Mutating an antibody against an acyl-CoA thioesterase

The starting design is an antibody Fv modelled against an acyl-CoA thioesterase from an Actinomycetota bacterium. It sits across several strands and their neighboring loops, with the heavy chain covering hydrophobic and acidic residues and the light chain meeting a basic patch. All structures and binding effects here are computed estimates that only experiments could confirm.

The target sequence: MYVARVALRWSDMDALGHINNSEYLRYLEQARIEFLADAAAAGVRREAGLLVARHEVDYRKPMPYRREPVEIATWVDKIGTTSFTFGHEVIADEVVHARARTVIVCIDEQSRPTPVPTSLRKHLEGFTR

The starting design: VH: QVQLVQSGAEVKKPGESVKVSCKASGYLYKSFLIHWVRQAPGQGLEWMGWIKLKDGETQYNEKFKGRVTITADKSTSTAYMELSSLRSEDTAVYYCARLMEYEAYWGQGTTVTVSS VL: DIQMTQSPSSLSASVGDRVTITCKASQNINDFLAWYQQKPGKAPKLLISSANELQSGVPSRFSGSGSGTDFTLTISSLQPEDFATYFCQQNDEYPYTFGQGTKVEIK

Numbering runs sequentially along each chain, and antibody residues are marked heavy or light. In CDR-H1, heavy L28 and Y29 rest on target V3, with the tyrosine also reaching target E71, A73 and I91. Heavy K52 and R98 form salt bridges with target D93 and E94, respectively, and heavy M100 lies against target I91. Heavy E101, heavy Y102 and light D31 converge on target R60, while light F32 lies against target R60 and K61.

The first trial, heavy Y102W, scores below the starting design. The tyrosine, in CDR-H3, hydrogen bonds to target R60 and leans on target V96 and R99. Tryptophan touches the same residues but loses the hydrogen bond, suggesting that extra ring surface is a poor trade for the hydroxyl. The starting design remains the running best.

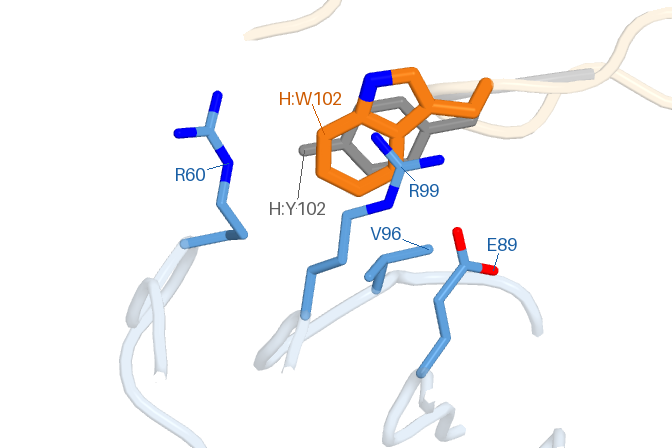
Heavy Y102W beside target R60, V96 and R99, with the old side chain in gray, the new one in orange and target residues in blue. Each close-up shows one of several predicted models, with close polar atoms joined by dashes; the text follows the consensus of the predictions, so the two can differ.

Heavy F32L is predicted to be advantageous and becomes the running best. Both side chains only graze target E94 from CDR-H1, and heavy R98 loses its packing against that glutamate. These contacts do not explain the gain.

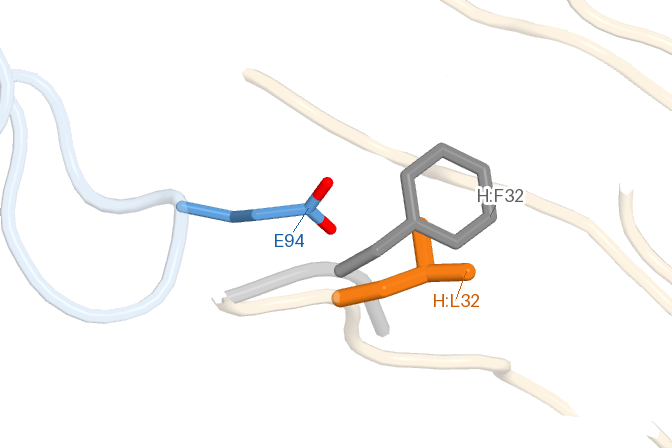
Heavy F32L near target E94.

Heavy K30E comes out about level with the running best and is not kept. The lysine sits against target R5, positive beside positive, and glutamate turns that pairing into a salt bridge. The backbone hydrogen bond to target E71 persists. Matching the charges brings no clear benefit, perhaps because water weakens such interactions at a protein surface.

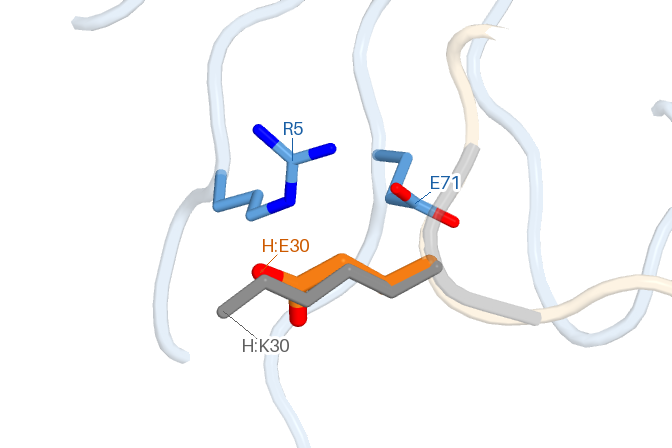
Heavy K30E with target R5 and E71.

With heavy Y29M, the design is predicted to bind more tightly, and the mutation is carried forward. Methionine keeps the packing on target V3, E71 and I91, though it misses target A73 in this model. Nearby, heavy R98 settles back against target E94, while heavy S31 and K52 give up some contact with target D93. A flexible hydrophobic chain may fit these strands more comfortably than a rigid ring.

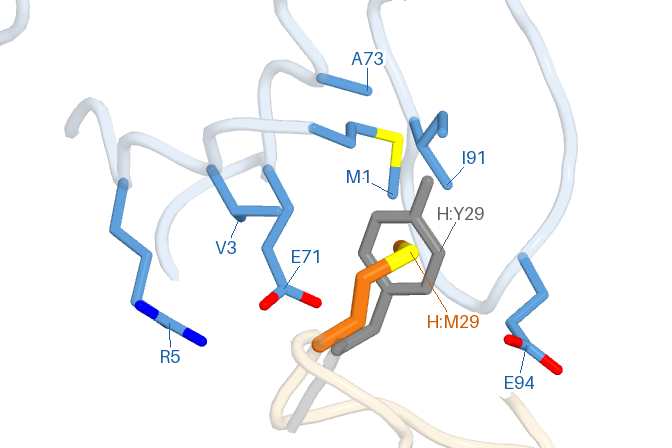
Heavy Y29M among target V3, E71, A73 and I91.

The next trial, heavy K30R/S31G, scores above the running best and replaces it. Arginine does what lysine did, lying against target R5 despite the shared charge and bonding to target E71 through its backbone. Glycine drops the serine's side-chain hydrogen bond to E71 but keeps the backbone one. Its flexibility might help the loop settle, but the contacts show no obvious gain, and neither mutation can be credited alone.

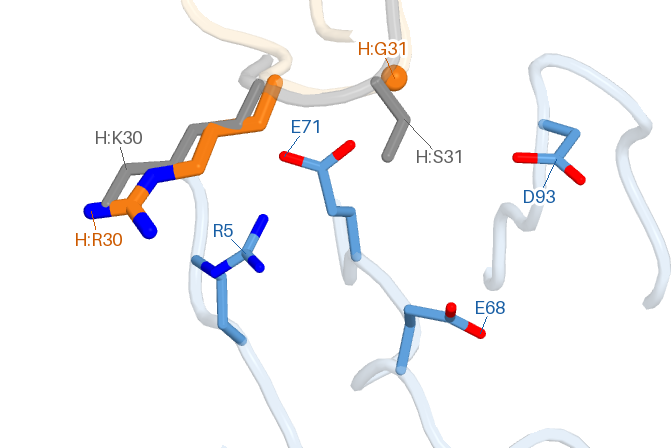
Heavy K30R/S31G with target R5, E71 and D93.

Heavy K52N is predicted to be severely damaging and is set aside. The CDR-H2 lysine forms a salt bridge with target D93, even with the positive target R66 close by. Asparagine, shorter and neutral, hardly reaches D93. Heavy L28 also leaves target V3 and heavy G31 loses its bond to target E71, so the salt bridge may help position the neighboring loop.

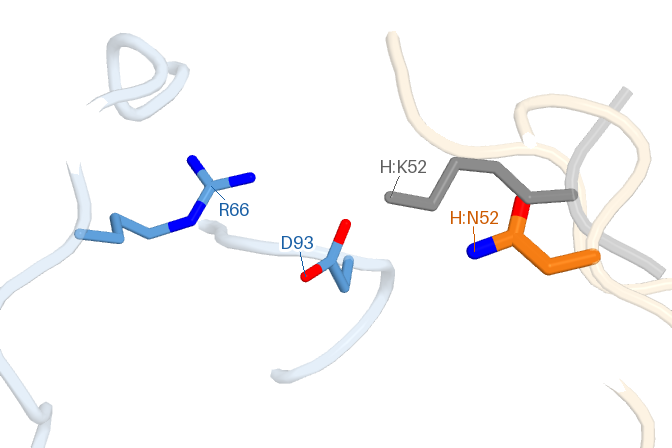
Heavy K52N with target R66 and D93.

Heavy E101M scores far below the running best. The CDR-H3 glutamate lies along target R60 and pairs with its charge. Methionine has similar reach but is neutral, and the variant cannot be placed reliably on the target. The lost salt bridge is a likely cause, although there are no trustworthy new contacts to inspect.

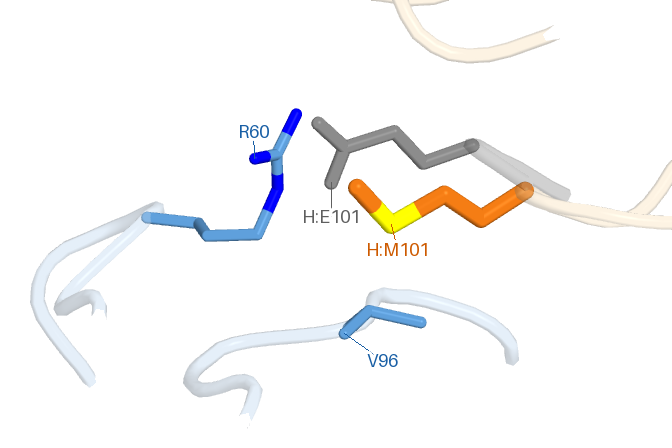
Heavy E101M with target R60 and V96.

Combining heavy Y102K with light D31S gives a design predicted to bind much more weakly, with no dependable binding position. Both original residues engage target R60, the tyrosine by a hydrogen bond and the aspartate by a salt bridge. The pair removes a negative charge and adds a positive one near target R60 and R99. That is plausibly unfavorable, but the two effects cannot be separated.

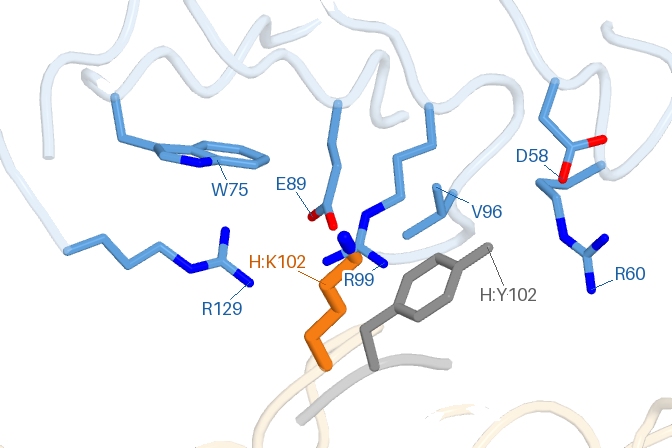
Heavy Y102K, laid onto the earlier design's pose, near target R60, V96 and R99.

Heavy M100A/A104S is predicted to be highly damaging, and its placement on the target is uncertain. The methionine covers target I91 and E94, a span that alanine is too short to fill, whereas heavy A104 has no consistent target contact. Lost packing is the simpler explanation, though the serine could also disturb CDR-H3.

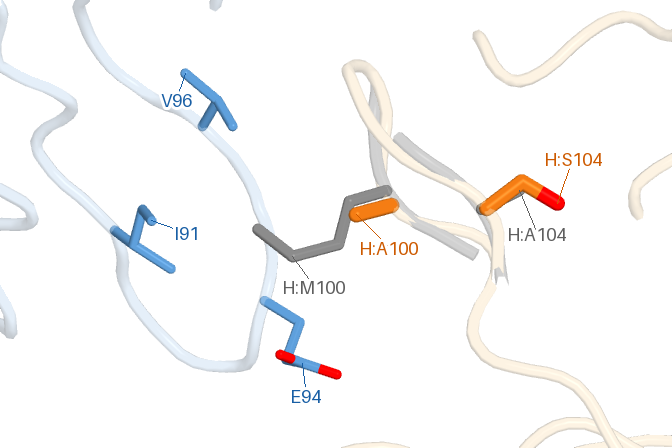
Heavy M100A/A104S, laid onto the earlier design's pose, with target I91, E94 and V96.

Heavy Y102W, tried again with the CDR-H1 mutations in place, scores far below the running best. Of the tyrosine's partners, target R60, V96 and R99, tryptophan now retains only V96. Heavy L28 and M29 also come away from target V3, hinting that the larger ring shifts the whole antibody. In both backgrounds, the hydrogen bond to R60 disappears.

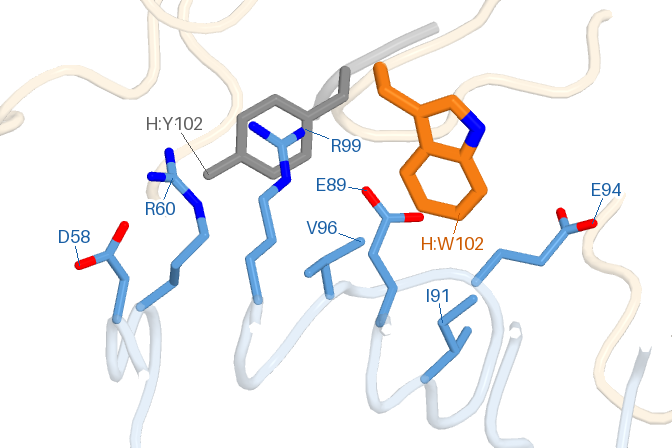
Heavy Y102W with target R60, V96 and R99 among the surrounding residues.

For heavy K52H/Y102D, predicted binding is much weaker, and no convincing arrangement of the complex emerges. Histidine is shorter than lysine and mostly neutral, making it an unlikely salt-bridge partner for target D93. Aspartate offers a charge that could suit target R60 and R99, but gives up the ring that covers target V96. Either mutation, or both, could be responsible.

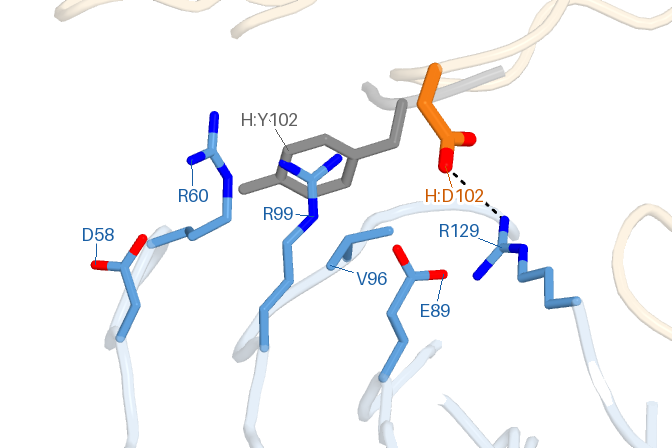
Heavy Y102D near target R60, V96 and R99.

Heavy K52L also falls far below the running best in the predictions, again without a reliable placement. Leucine removes the like-charge pairing with target R66, but it cannot form the salt bridge with target D93. Since a polar and a hydrophobic replacement each fare badly alone, this position probably needs lysine's charge and reach.

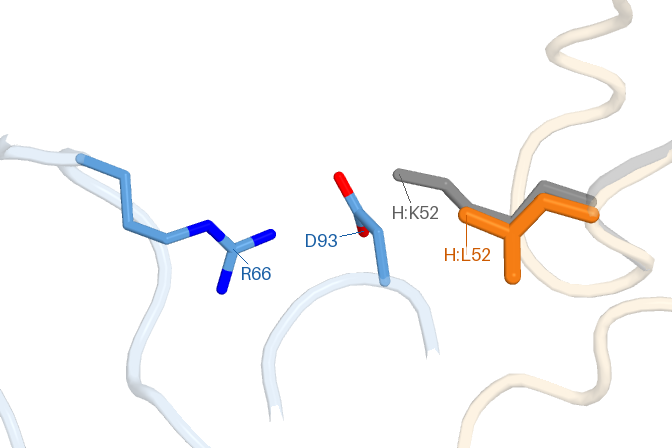
Heavy K52L, laid onto the earlier design's pose, with target R66 and D93.

Heavy L28S is predicted to bind more weakly and is not kept. In the running best, the leucine nestles against target M1 and V3. The serine variant gives up that packing and makes a backbone hydrogen bond to target R5, which apparently does not repay the loss of hydrophobic contact.

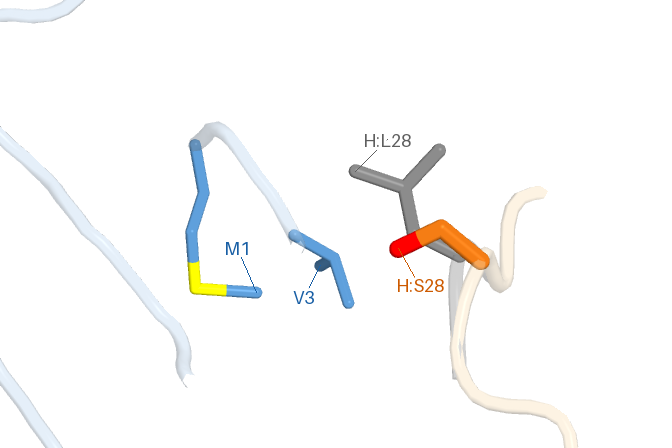
Heavy L28S with target M1 and V3.

In CDR-L1, light F32I scores below the running best. The phenylalanine lies against target R60 and K61, whose long, positively charged side chains are good partners for an aromatic face. Isoleucine touches only K61. Light N91 gains a backbone hydrogen bond to that lysine, but light D92 loses its salt bridge to it.

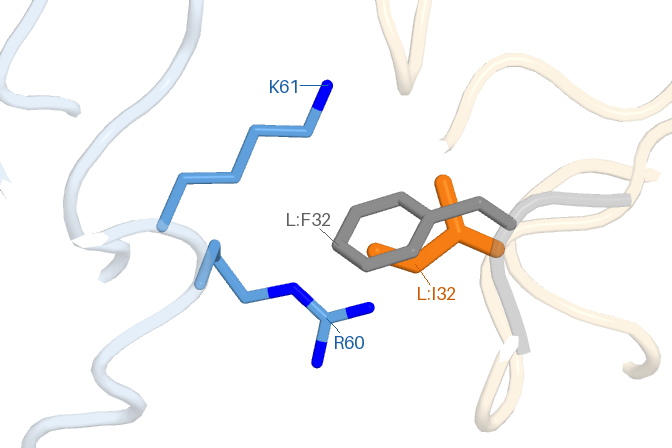
Light F32I with target R60 and K61.

Light F32L is predicted to be strongly damaging. Like isoleucine, leucine holds target K61 and lets go of target R60, with the same exchange of bonds at light N91 and D92. The contacts do not show why leucine costs more, but both results suggest that hydrophobicity alone cannot stand in for the ring.

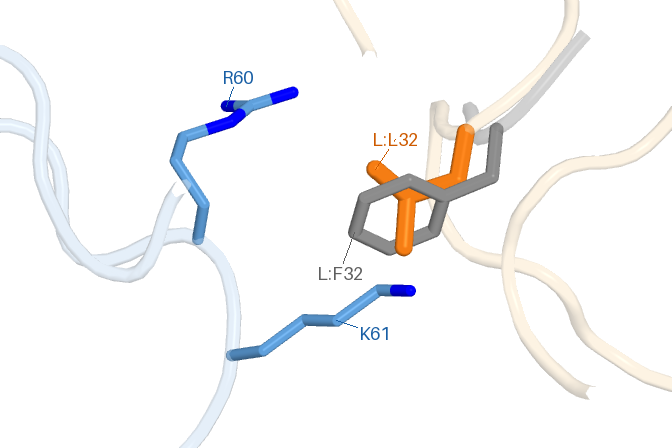
Light F32L with target R60 and K61.

Heavy L33V is predicted to be tolerated, scoring about the same, and the running best stays as it is. Valine preserves both the packing on target D93 and E94 and the backbone hydrogen bond to E94. Around it, heavy K52 gains packing on D93 while heavy R98 loses packing on E94. The smaller hydrophobic side chain seems sufficient here.

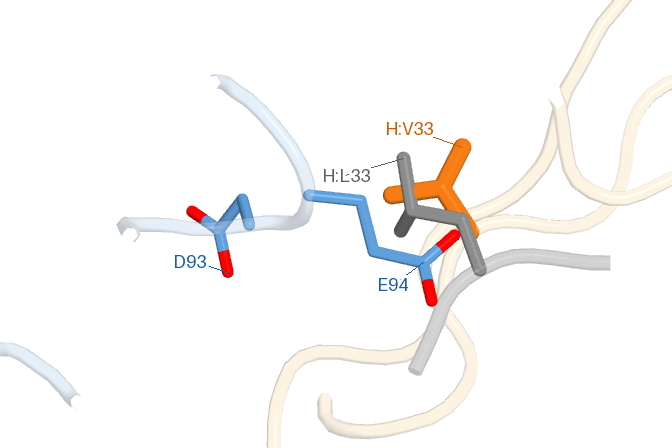
Heavy L33V with target D93 and E94.

Heavy E101D scores far below the running best. Aspartate keeps the salt bridge to target R60 and touches target V96, but no longer lies along the arginine as glutamate does. Contacts shift elsewhere too, with heavy L28 leaving target V3 and light D92 losing its salt bridge to target K61. Read alongside heavy E101M, this suggests that length matters as well as charge.

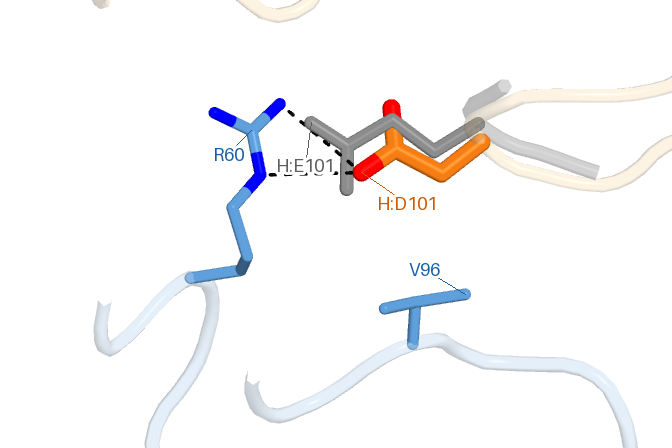
Heavy E101D with target R60 and V96.

The best design overall carries heavy Y29M/K30R/S31G/F32L, all in CDR-H1. It scores far above the start, and its interface is modelled with confidence. In that model, heavy M29 rests on target V3, E71 and A73.

The final design: VH: QVQLVQSGAEVKKPGESVKVSCKASGYLMRGLLIHWVRQAPGQGLEWMGWIKLKDGETQYNEKFKGRVTITADKSTSTAYMELSSLRSEDTAVYYCARLMEYEAYWGQGTTVTVSS VL: DIQMTQSPSSLSASVGDRVTITCKASQNINDFLAWYQQKPGKAPKLLISSANELQSGVPSRFSGSGSGTDFTLTISSLQPEDFATYFCQQNDEYPYTFGQGTKVEIK

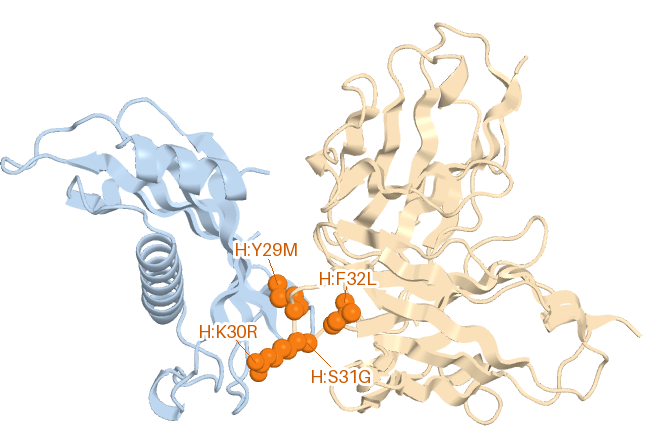
The whole final complex, with the target in pale blue, the antibody in pale orange and the side chains that differ from the start as orange spheres.

Against this target, the predictions favor surrounding target R60 with a full-length glutamate at heavy 101, a tyrosine at heavy 102 and an aromatic ring at light 32. On the acidic loop, they favor lysine at heavy 52 to reach target D93. The final design also keeps heavy M100 over target I91 and light D31 beside target R60, although these were only changed in pairs. Its salt bridges from heavy R98 to target E94, light E53 to target R99 and light D92 to target K61 were not tested directly.

Over the strands around target V3, the predictions favor hydrophobic side chains, with leucine at heavy 28 and methionine at heavy 29. The rest of CDR-H1 has more latitude: heavy 30 accepts either charge and does well as arginine alongside glycine at heavy 31, heavy 32 prefers leucine to phenylalanine, and heavy 33 takes leucine or valine. The changes they disfavor are shortening or neutralizing heavy E101 or K52, enlarging heavy Y102 to tryptophan, trading light F32 for an aliphatic residue, and shrinking heavy L28 to a small polar one.